The target is a Rieske domain-containing protein from Flavobacteriaceae.

Target sequence: MKKNIFFIAFIFTLLGCGSDESFDNNPYLATPSFKYAINLELPKYANINNPGSAIYVNEPYVGISGVFVYNYGGGSFTAWEAACPNHIPDNDCRRMDLSSPIVTCPCDDYKYDLLTGGALADQEDDKKYYPLQAYHVRYSASTNVITISN

Starting minibinder: MEKQVEEIVKKKAPGISEEGMELIRELIRAAESEENRSEKVNEALYGLPMWVQKNGLTPKENKALAEIIRLVLG

Computed backbone of the complex, before any changes:
Amino acid sequence: MKKNIFFIAFIFTLLGCGSDESFDNNPYLATPSFKYAINLELPKYANINNPGSAIYVNEPYVGISGVFVYNYGGGSFTAWEAACPNHIPDNDCRRMDLSSPIVTCPCDDYKYDLLTGGALADQEDDKKYYPLQAYHVRYSASTNVITISN
Amino acid sequence: MEKQVEEIVKKKAPGISEEGMELIRELIRAAESEENRSEKVNEALYGLPMWVQKNGLTPKENKALAEIIRLVLG
Repeated sequence: MKKNIFFIAFIFTLLGCGSDESFDNNPYLATPSFKYAINLELPKYANINNPGSAIYVNEPYVGISGVFVYNYGGGSFTAWEAACPNHIPDNDCRRMDLSSPIVTCPCDDYKYDLLTGGALADQEDDKKYYPLQAYHVRYSASTNVITISN
Repeated sequence: MEKQVEEIVKKKAPGISEEGMELIRELIRAAESEENRSEKVNEALYGLPMWVQKNGLTPKENKALAEIIRLVLG
């Protein structure tokens, strides 16, 4: 009985190593399951029409706090979660402010580039930030519809 | 195009792994496709953010990746 206690303590030490450096699970954001189609010919989406433009999609069950869609041009798009990826969403910081190609969290002023989903920083440090949460996009040129899914 | 992109990574984001470089090459090939270019580019644009989510990037590395995407798609 007592000898097994020493083995258990040794195992606990090993289990504590290395897990805090992974980015594969964002601790702040859920990973919602959804599928939503956007007809780009509707007037409410007219702001997406030019390369470099983005829209905010605020629909029930689409993302956590909605979705930003960025237009690269040539029928190429990406979709990003509107909730800030570096803290838990709340009433004051539920979603980021869009000024394409940049989104900004209103509470911590962190900025992200919609081209990559990556953080923009004012300083030269080695810290990695959780990037924007990406969603899948499929574009149908024949119908001019994008479908966002996760 | 690949040589120009490799120079950007070498100078500005040498920490990008070979896996990350292969995803960037996939985007280059997608952007140069004669058929189904839009579909191929959209799939490559999803693959890169997924790799970034798994591995993380510093802000300097992110800036380099943004430069690469503008070069390839612009």

All structures and outcomes here are computed predictions, with no experimental check.

Swapping in p.Lys63Glu is predicted to leave binding about as good as in the reference, the best design so far and at this point the starting one. In the binder's helix 4, Lys63 has no lasting contact, whereas glutamate rests against target Ala121, and binder Lys60 reaches target Asp125. These additions bring no clear benefit, so lysine stays.

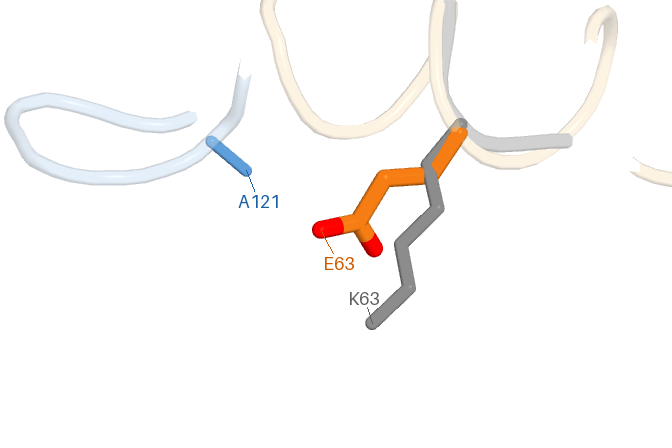
The p.Lys63Glu substitution beside target Ala121, with the old side chain gray, the new one orange and target residues blue. These views use one predicted model apiece and draw its polar contacts as dashes; the description keeps to bonds found in a majority of the models.

The p.Lys54Ala mutant is expected to grip the target about as firmly as the reference. Lys54, in helix 3, only grazes target Phe23 and Asp24. Alanine packs against Asp24 and makes a backbone hydrogen bond with Phe23, while binder Thr58 engages target Asp125. The long side chain seems dispensable, but the reference is unchanged.

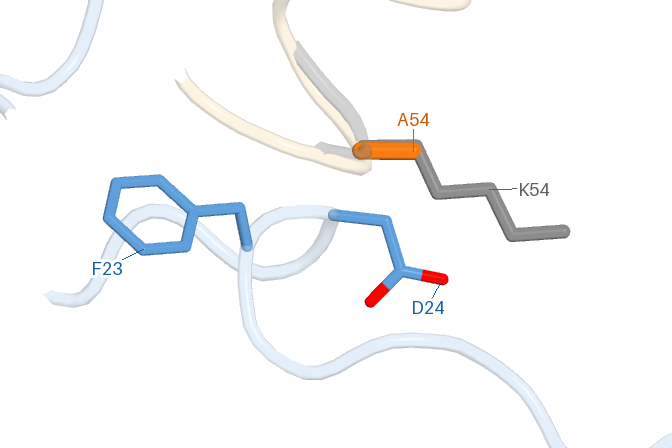
The p.Lys54Ala substitution with target Phe23 and Asp24.

Applied to this binder, p.Gly56Leu is predicted to benefit binding. Gly56, in the loop between helices 3 and 4, hardly reaches target Phe23 and Lys128, but leucine lies against Lys128 and Tyr130. Binder Asn55 loses its backbone hydrogen bond to Lys128, while binder Pro49, Lys54 and Thr58 gain packing. Leucine probably supplies a nonpolar partner for the target's lysine stem and aromatic ring. This mutant becomes the reference.

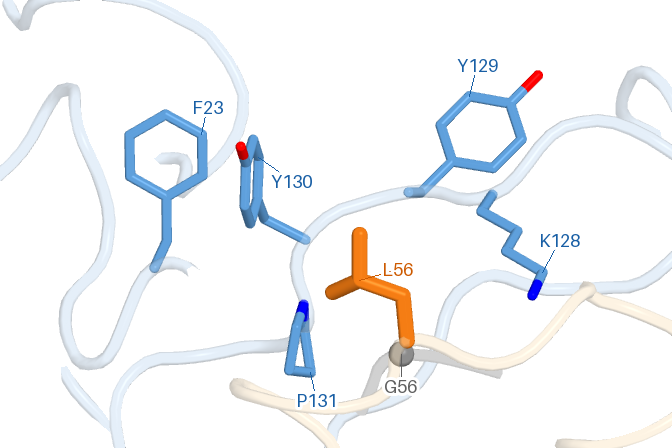
The p.Gly56Leu substitution with target Phe23, Lys128, Tyr129, Tyr130 and Pro131.

Following p.Tyr46Phe, modelled binding is reduced. Tyr46 in helix 3 lies along target Ala134, Tyr135 and His136, and phenylalanine keeps only His136. Binder Asn42 also loses its hydrogen bond to the target's Gly75 backbone, and binder Pro49 leaves target Ala134. The hydroxyl is the only chemical difference, so it appears to matter, and tyrosine is retained.

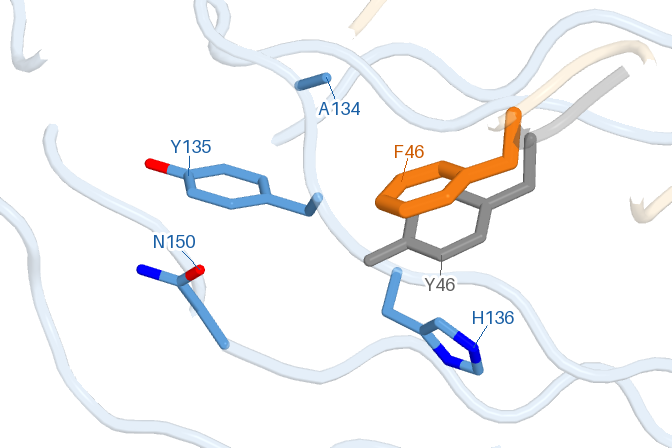
The p.Tyr46Phe substitution with target Ala134, Tyr135 and His136.

Relative to the reference, p.Gln53Arg weakens the predicted interaction. Gln53 in helix 3 hydrogen-bonds to the backbone of target Asp24 and packs against Asn25. Arginine gives up both for target Pro131. A shorter, neutral amide may suit the nearby backbone better than a long, charged side chain, and glutamine stays.

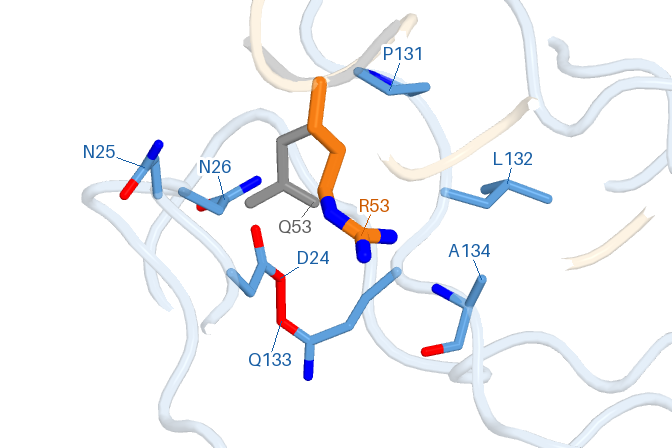
The p.Gln53Arg substitution with target Asp24, Asn25 and Pro131.

All told, the p.Lys63Asn mutant is computed to bind more weakly. Lysine now brushes target Ala121, asparagine brushes Leu120 and Ala121, and binder Leu56 gains a backbone hydrogen bond to target Lys128. The contacts do not explain the decline. Asparagine favors helices less than lysine or the tolerated glutamate, which could be the cause. It is dropped.

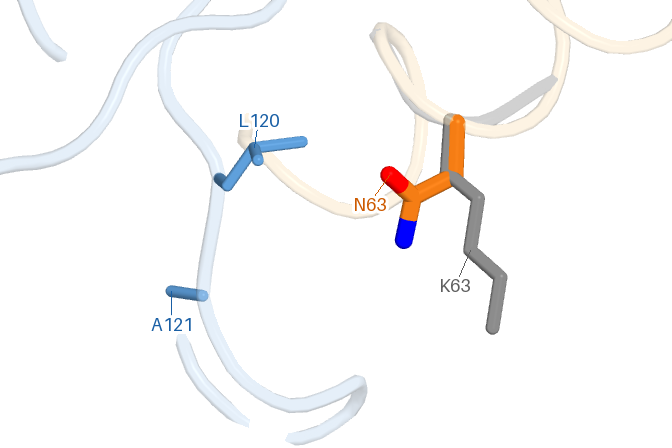
The p.Lys63Asn substitution with target Leu120 and Ala121.

Swapping in p.Val52Leu gives a stronger predicted binder. Val52 in helix 3 packs against target Pro131, yet leucine only skims Pro131 and Thr116, and binder Lys54 loses its contact with target Asp24. Nothing in these contacts accounts for the gain, though leucine generally suits a helix better than beta-branched valine. The substitution is carried forward alongside Leu56.

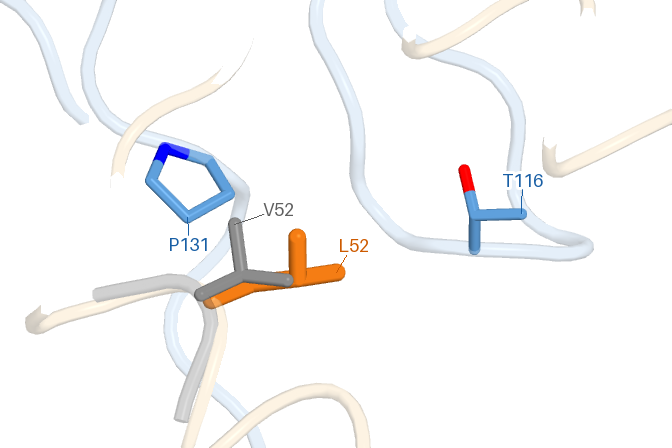
The p.Val52Leu substitution with target Thr116 and Pro131.

The reversion p.Leu56Gly yields a binder expected to grip less firmly than the reference. Leucine's packing against target Lys128, Tyr129 and Tyr130 shrinks to a faint touch on Lys128, and binder Thr58 also loses Lys128. Binder Asn55 regains its backbone hydrogen bond, which apparently cannot replace that packing. Leu56 remains.

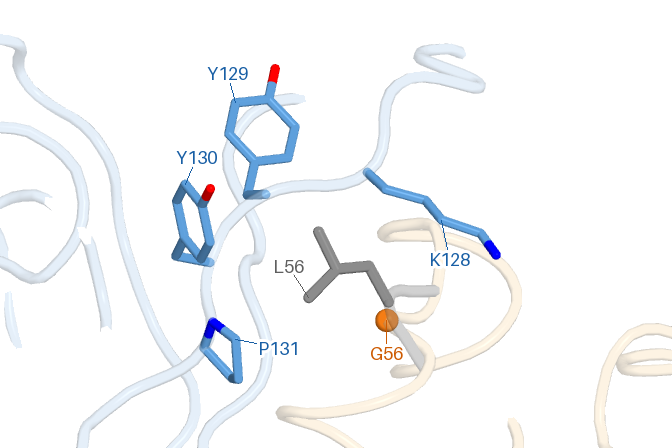
The p.Leu56Gly substitution with target Lys128, Tyr129 and Tyr130.

Applied to the reference that now carries Leu52, p.Tyr46Phe is again predicted to harm binding. This time phenylalanine keeps tyrosine's contacts with target Ala134, Tyr135 and His136, so lost packing cannot explain both results. The hydroxyl seems useful although no hydrogen bond from it is evident. Tyr46 is kept.

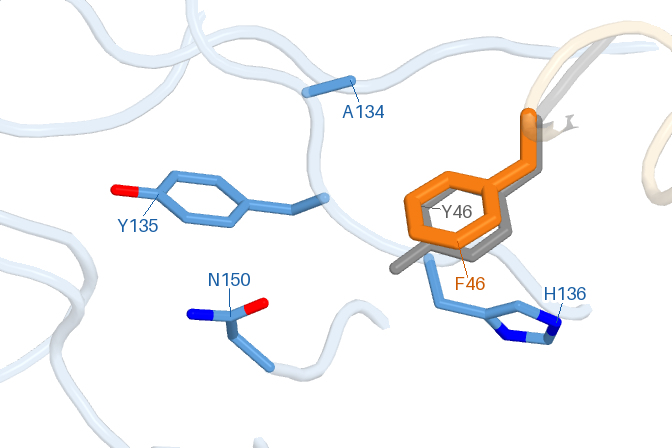
The p.Tyr46Phe substitution with target Ala134, Tyr135 and His136.

Following p.Thr58Val, computed binding is essentially unaltered. Both residues at this loop position pack against target Asp126 and Lys128. Valine has nearly threonine's shape without its hydroxyl, suggesting that shape matters more than polarity here. The reference keeps threonine.

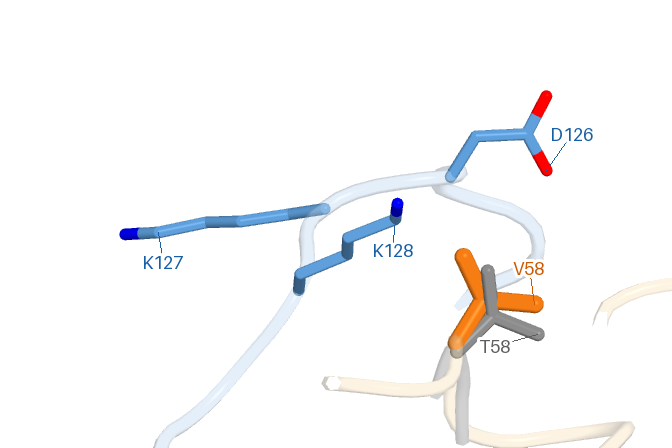
The p.Thr58Val substitution with target Asp126 and Lys128.

Relative to the reference, p.Leu65Phe makes the predicted interaction neither clearly stronger nor weaker. Either side chain reaches from helix 4 to target Thr116. Binder Leu52 gains packing on target Pro131, and binder Gln53 and Lys54 engage target Asp24, to no net advantage. The ring seems to fit without finding a new partner, and is not adopted.

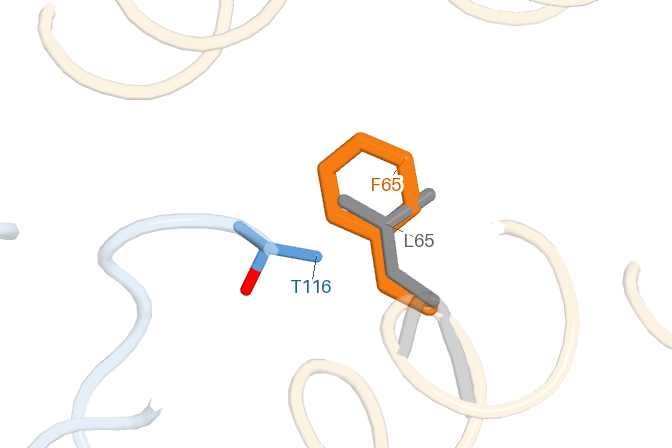
The p.Leu65Phe substitution with target Thr116.

All told, the p.Arg70Met mutant is expected to bind much like the reference. Arg70 in helix 4 forms a salt bridge with target Asp113 and packs against Leu115. Methionine keeps only the packing, and binder Ala66 joins it on Leu115. The charge pair may contribute little, as is common for exposed salt bridges. Arginine stays.

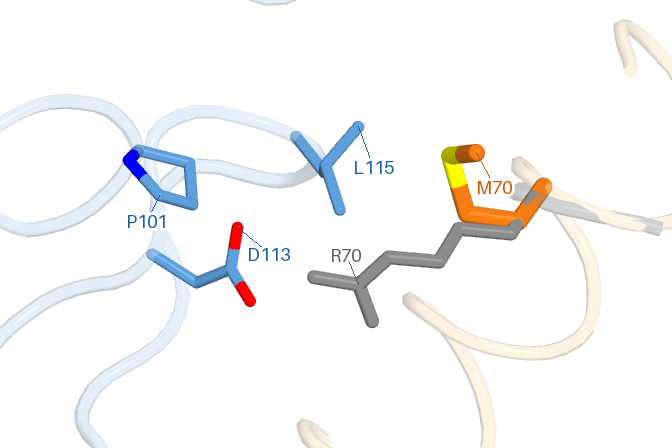
The p.Arg70Met substitution with target Asp113 and Leu115.

Swapping in p.Leu45Phe leaves a far weaker binder in the prediction. Leu45 in helix 3 sits against Tyr72 and Thr78 on the target's strands. Phenylalanine touches both and also Trp80, so more contact does not mean a better fit. The rigid ring is probably too bulky for this site, and it is rejected.

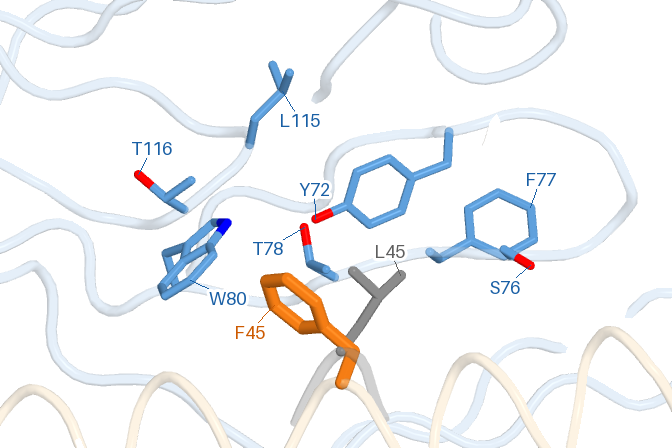
The p.Leu45Phe substitution with target Tyr72, Thr78 and Trp80.

The p.Pro49Ala mutant is predicted to grip the target more firmly than the reference. Pro49 packs against target Trp80 and Ala134, and alanine keeps only Trp80. Further along helix 3, however, binder Leu52 and Gln53 settle onto target Pro131, and Gln53 hydrogen-bonds to the Ala134 backbone. Proline lacks the amide hydrogen that a regular helix needs, so replacing it may let this segment seat better. This mutant is the new reference.

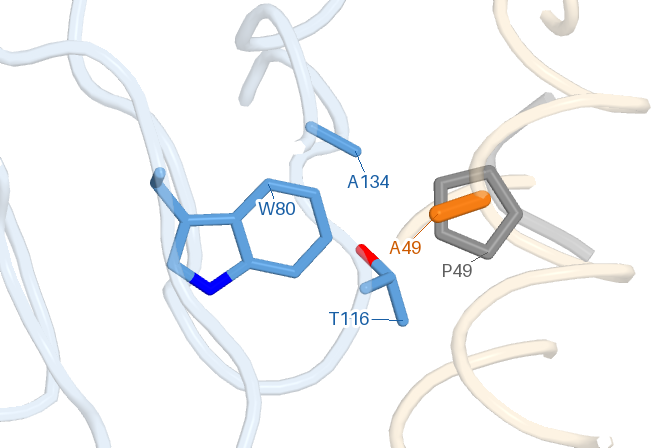
The p.Pro49Ala substitution with target Trp80 and Ala134.

Applied to this binder, p.Ser38His is predicted to be roughly neutral for binding. Ser38, early in helix 3, touches target Gly75. Histidine keeps that contact, packs against target Tyr139 and hydrogen-bonds to its backbone, while binder Lys54 loses target Phe23. There seems to be room for a larger residue but no net reward, so serine remains.

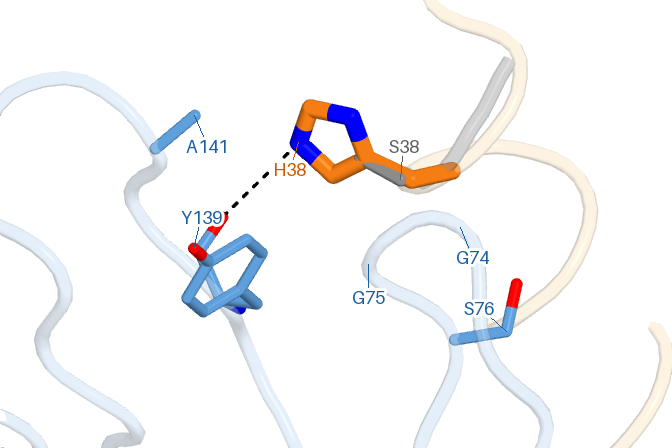
The p.Ser38His substitution with target Gly75 and Tyr139.

Following p.Leu45Glu, modelled binding is reduced. Glutamate packs against target Tyr72 and hydrogen-bonds to it, but abandons leucine's contact with Thr78. Binder Val41 reaches target Ser76, while binder Asn42 loses its bond to the target's Gly75 backbone. Burying a carboxylate probably costs more than the new bond returns. Together with the phenylalanine result, this suggests a site selective for both size and nonpolar character. Leu45 stays.

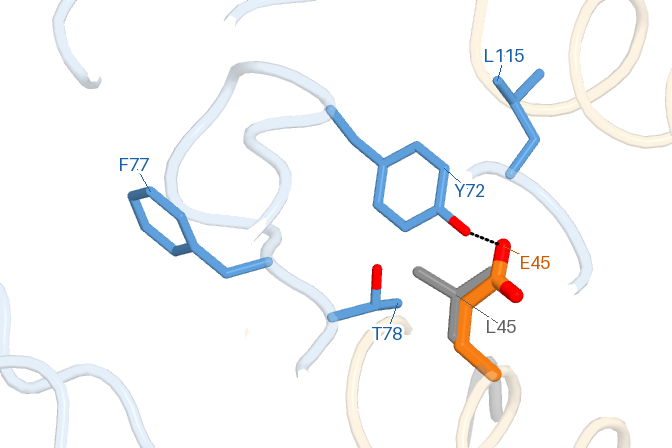
The p.Leu45Glu substitution with target Tyr72 and Thr78.

Relative to the reference, p.Arg37Gln leaves the predicted interaction about the same. Arg37 in helix 3 only grazes target Gly74 and Ser76, and glutamine makes no persistent contact. There seems little to lose at this edge, and the substitution is not taken up.

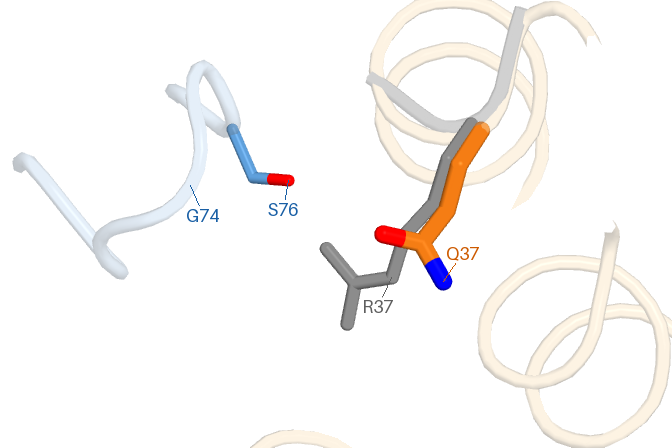
The p.Arg37Gln substitution with target Gly74 and Ser76.

All told, p.Arg70Met, now on the reference carrying Ala49, is computed to bind about equally well. Methionine again keeps target Leu115 and forfeits the salt bridge to Asp113, while binder Lys54 slips off target Phe23. The repeat supports the idea that this charge is dispensable, though arginine is retained.

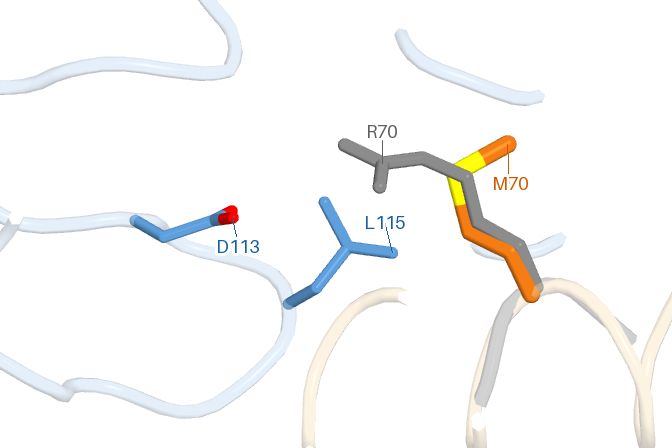
The p.Arg70Met substitution with target Asp113 and Leu115.

The best design overall carries p.Pro49Ala + p.Val52Leu + p.Gly56Leu. It is predicted to bind far better than the starting design, with a confidently modelled interface.

Final sequence: MEKQVEEIVKKKAPGISEEGMELIRELIRAAESEENRSEKVNEALYGLAMWLQKNLLTPKENKALAEIIRLVLG

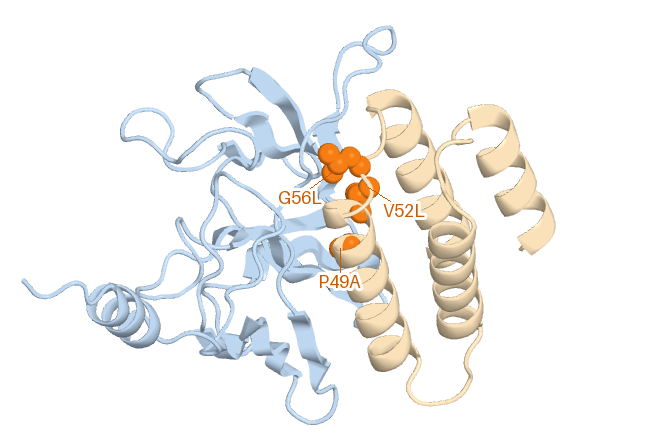
The whole final complex, with the target pale blue, the binder pale orange and the side chains that differ from the start as orange spheres.

For this target, the predictions favor an interface carried by binder helices 3 and 4 and their connecting loop. Position 45 prefers a medium-sized aliphatic residue, leucine, against target Tyr72 and Thr78, and position 46 prefers tyrosine along target Ala134 to His136. Small, helix-friendly alanine suits position 49 beside target Trp80, with Leu52 and Gln53 on target Pro131. Loop position 56 benefits from a nonpolar side chain against target Lys128 and Tyr130.

Binder Asn42 and Glu43 hydrogen-bond to the target's Gly75 and Phe77 backbone and to His136, respectively, and binder Pro59, Asn62, Ile69 and Leu73 add further contacts, but none of these was varied. Binder positions 37, 38, 54, 58, 65 and 70 tolerate the substitutions tried. The predictions argue against phenylalanine or glutamate at 45, phenylalanine at 46, proline at 49, valine at 52, arginine at 53, glycine at 56 and asparagine at 63.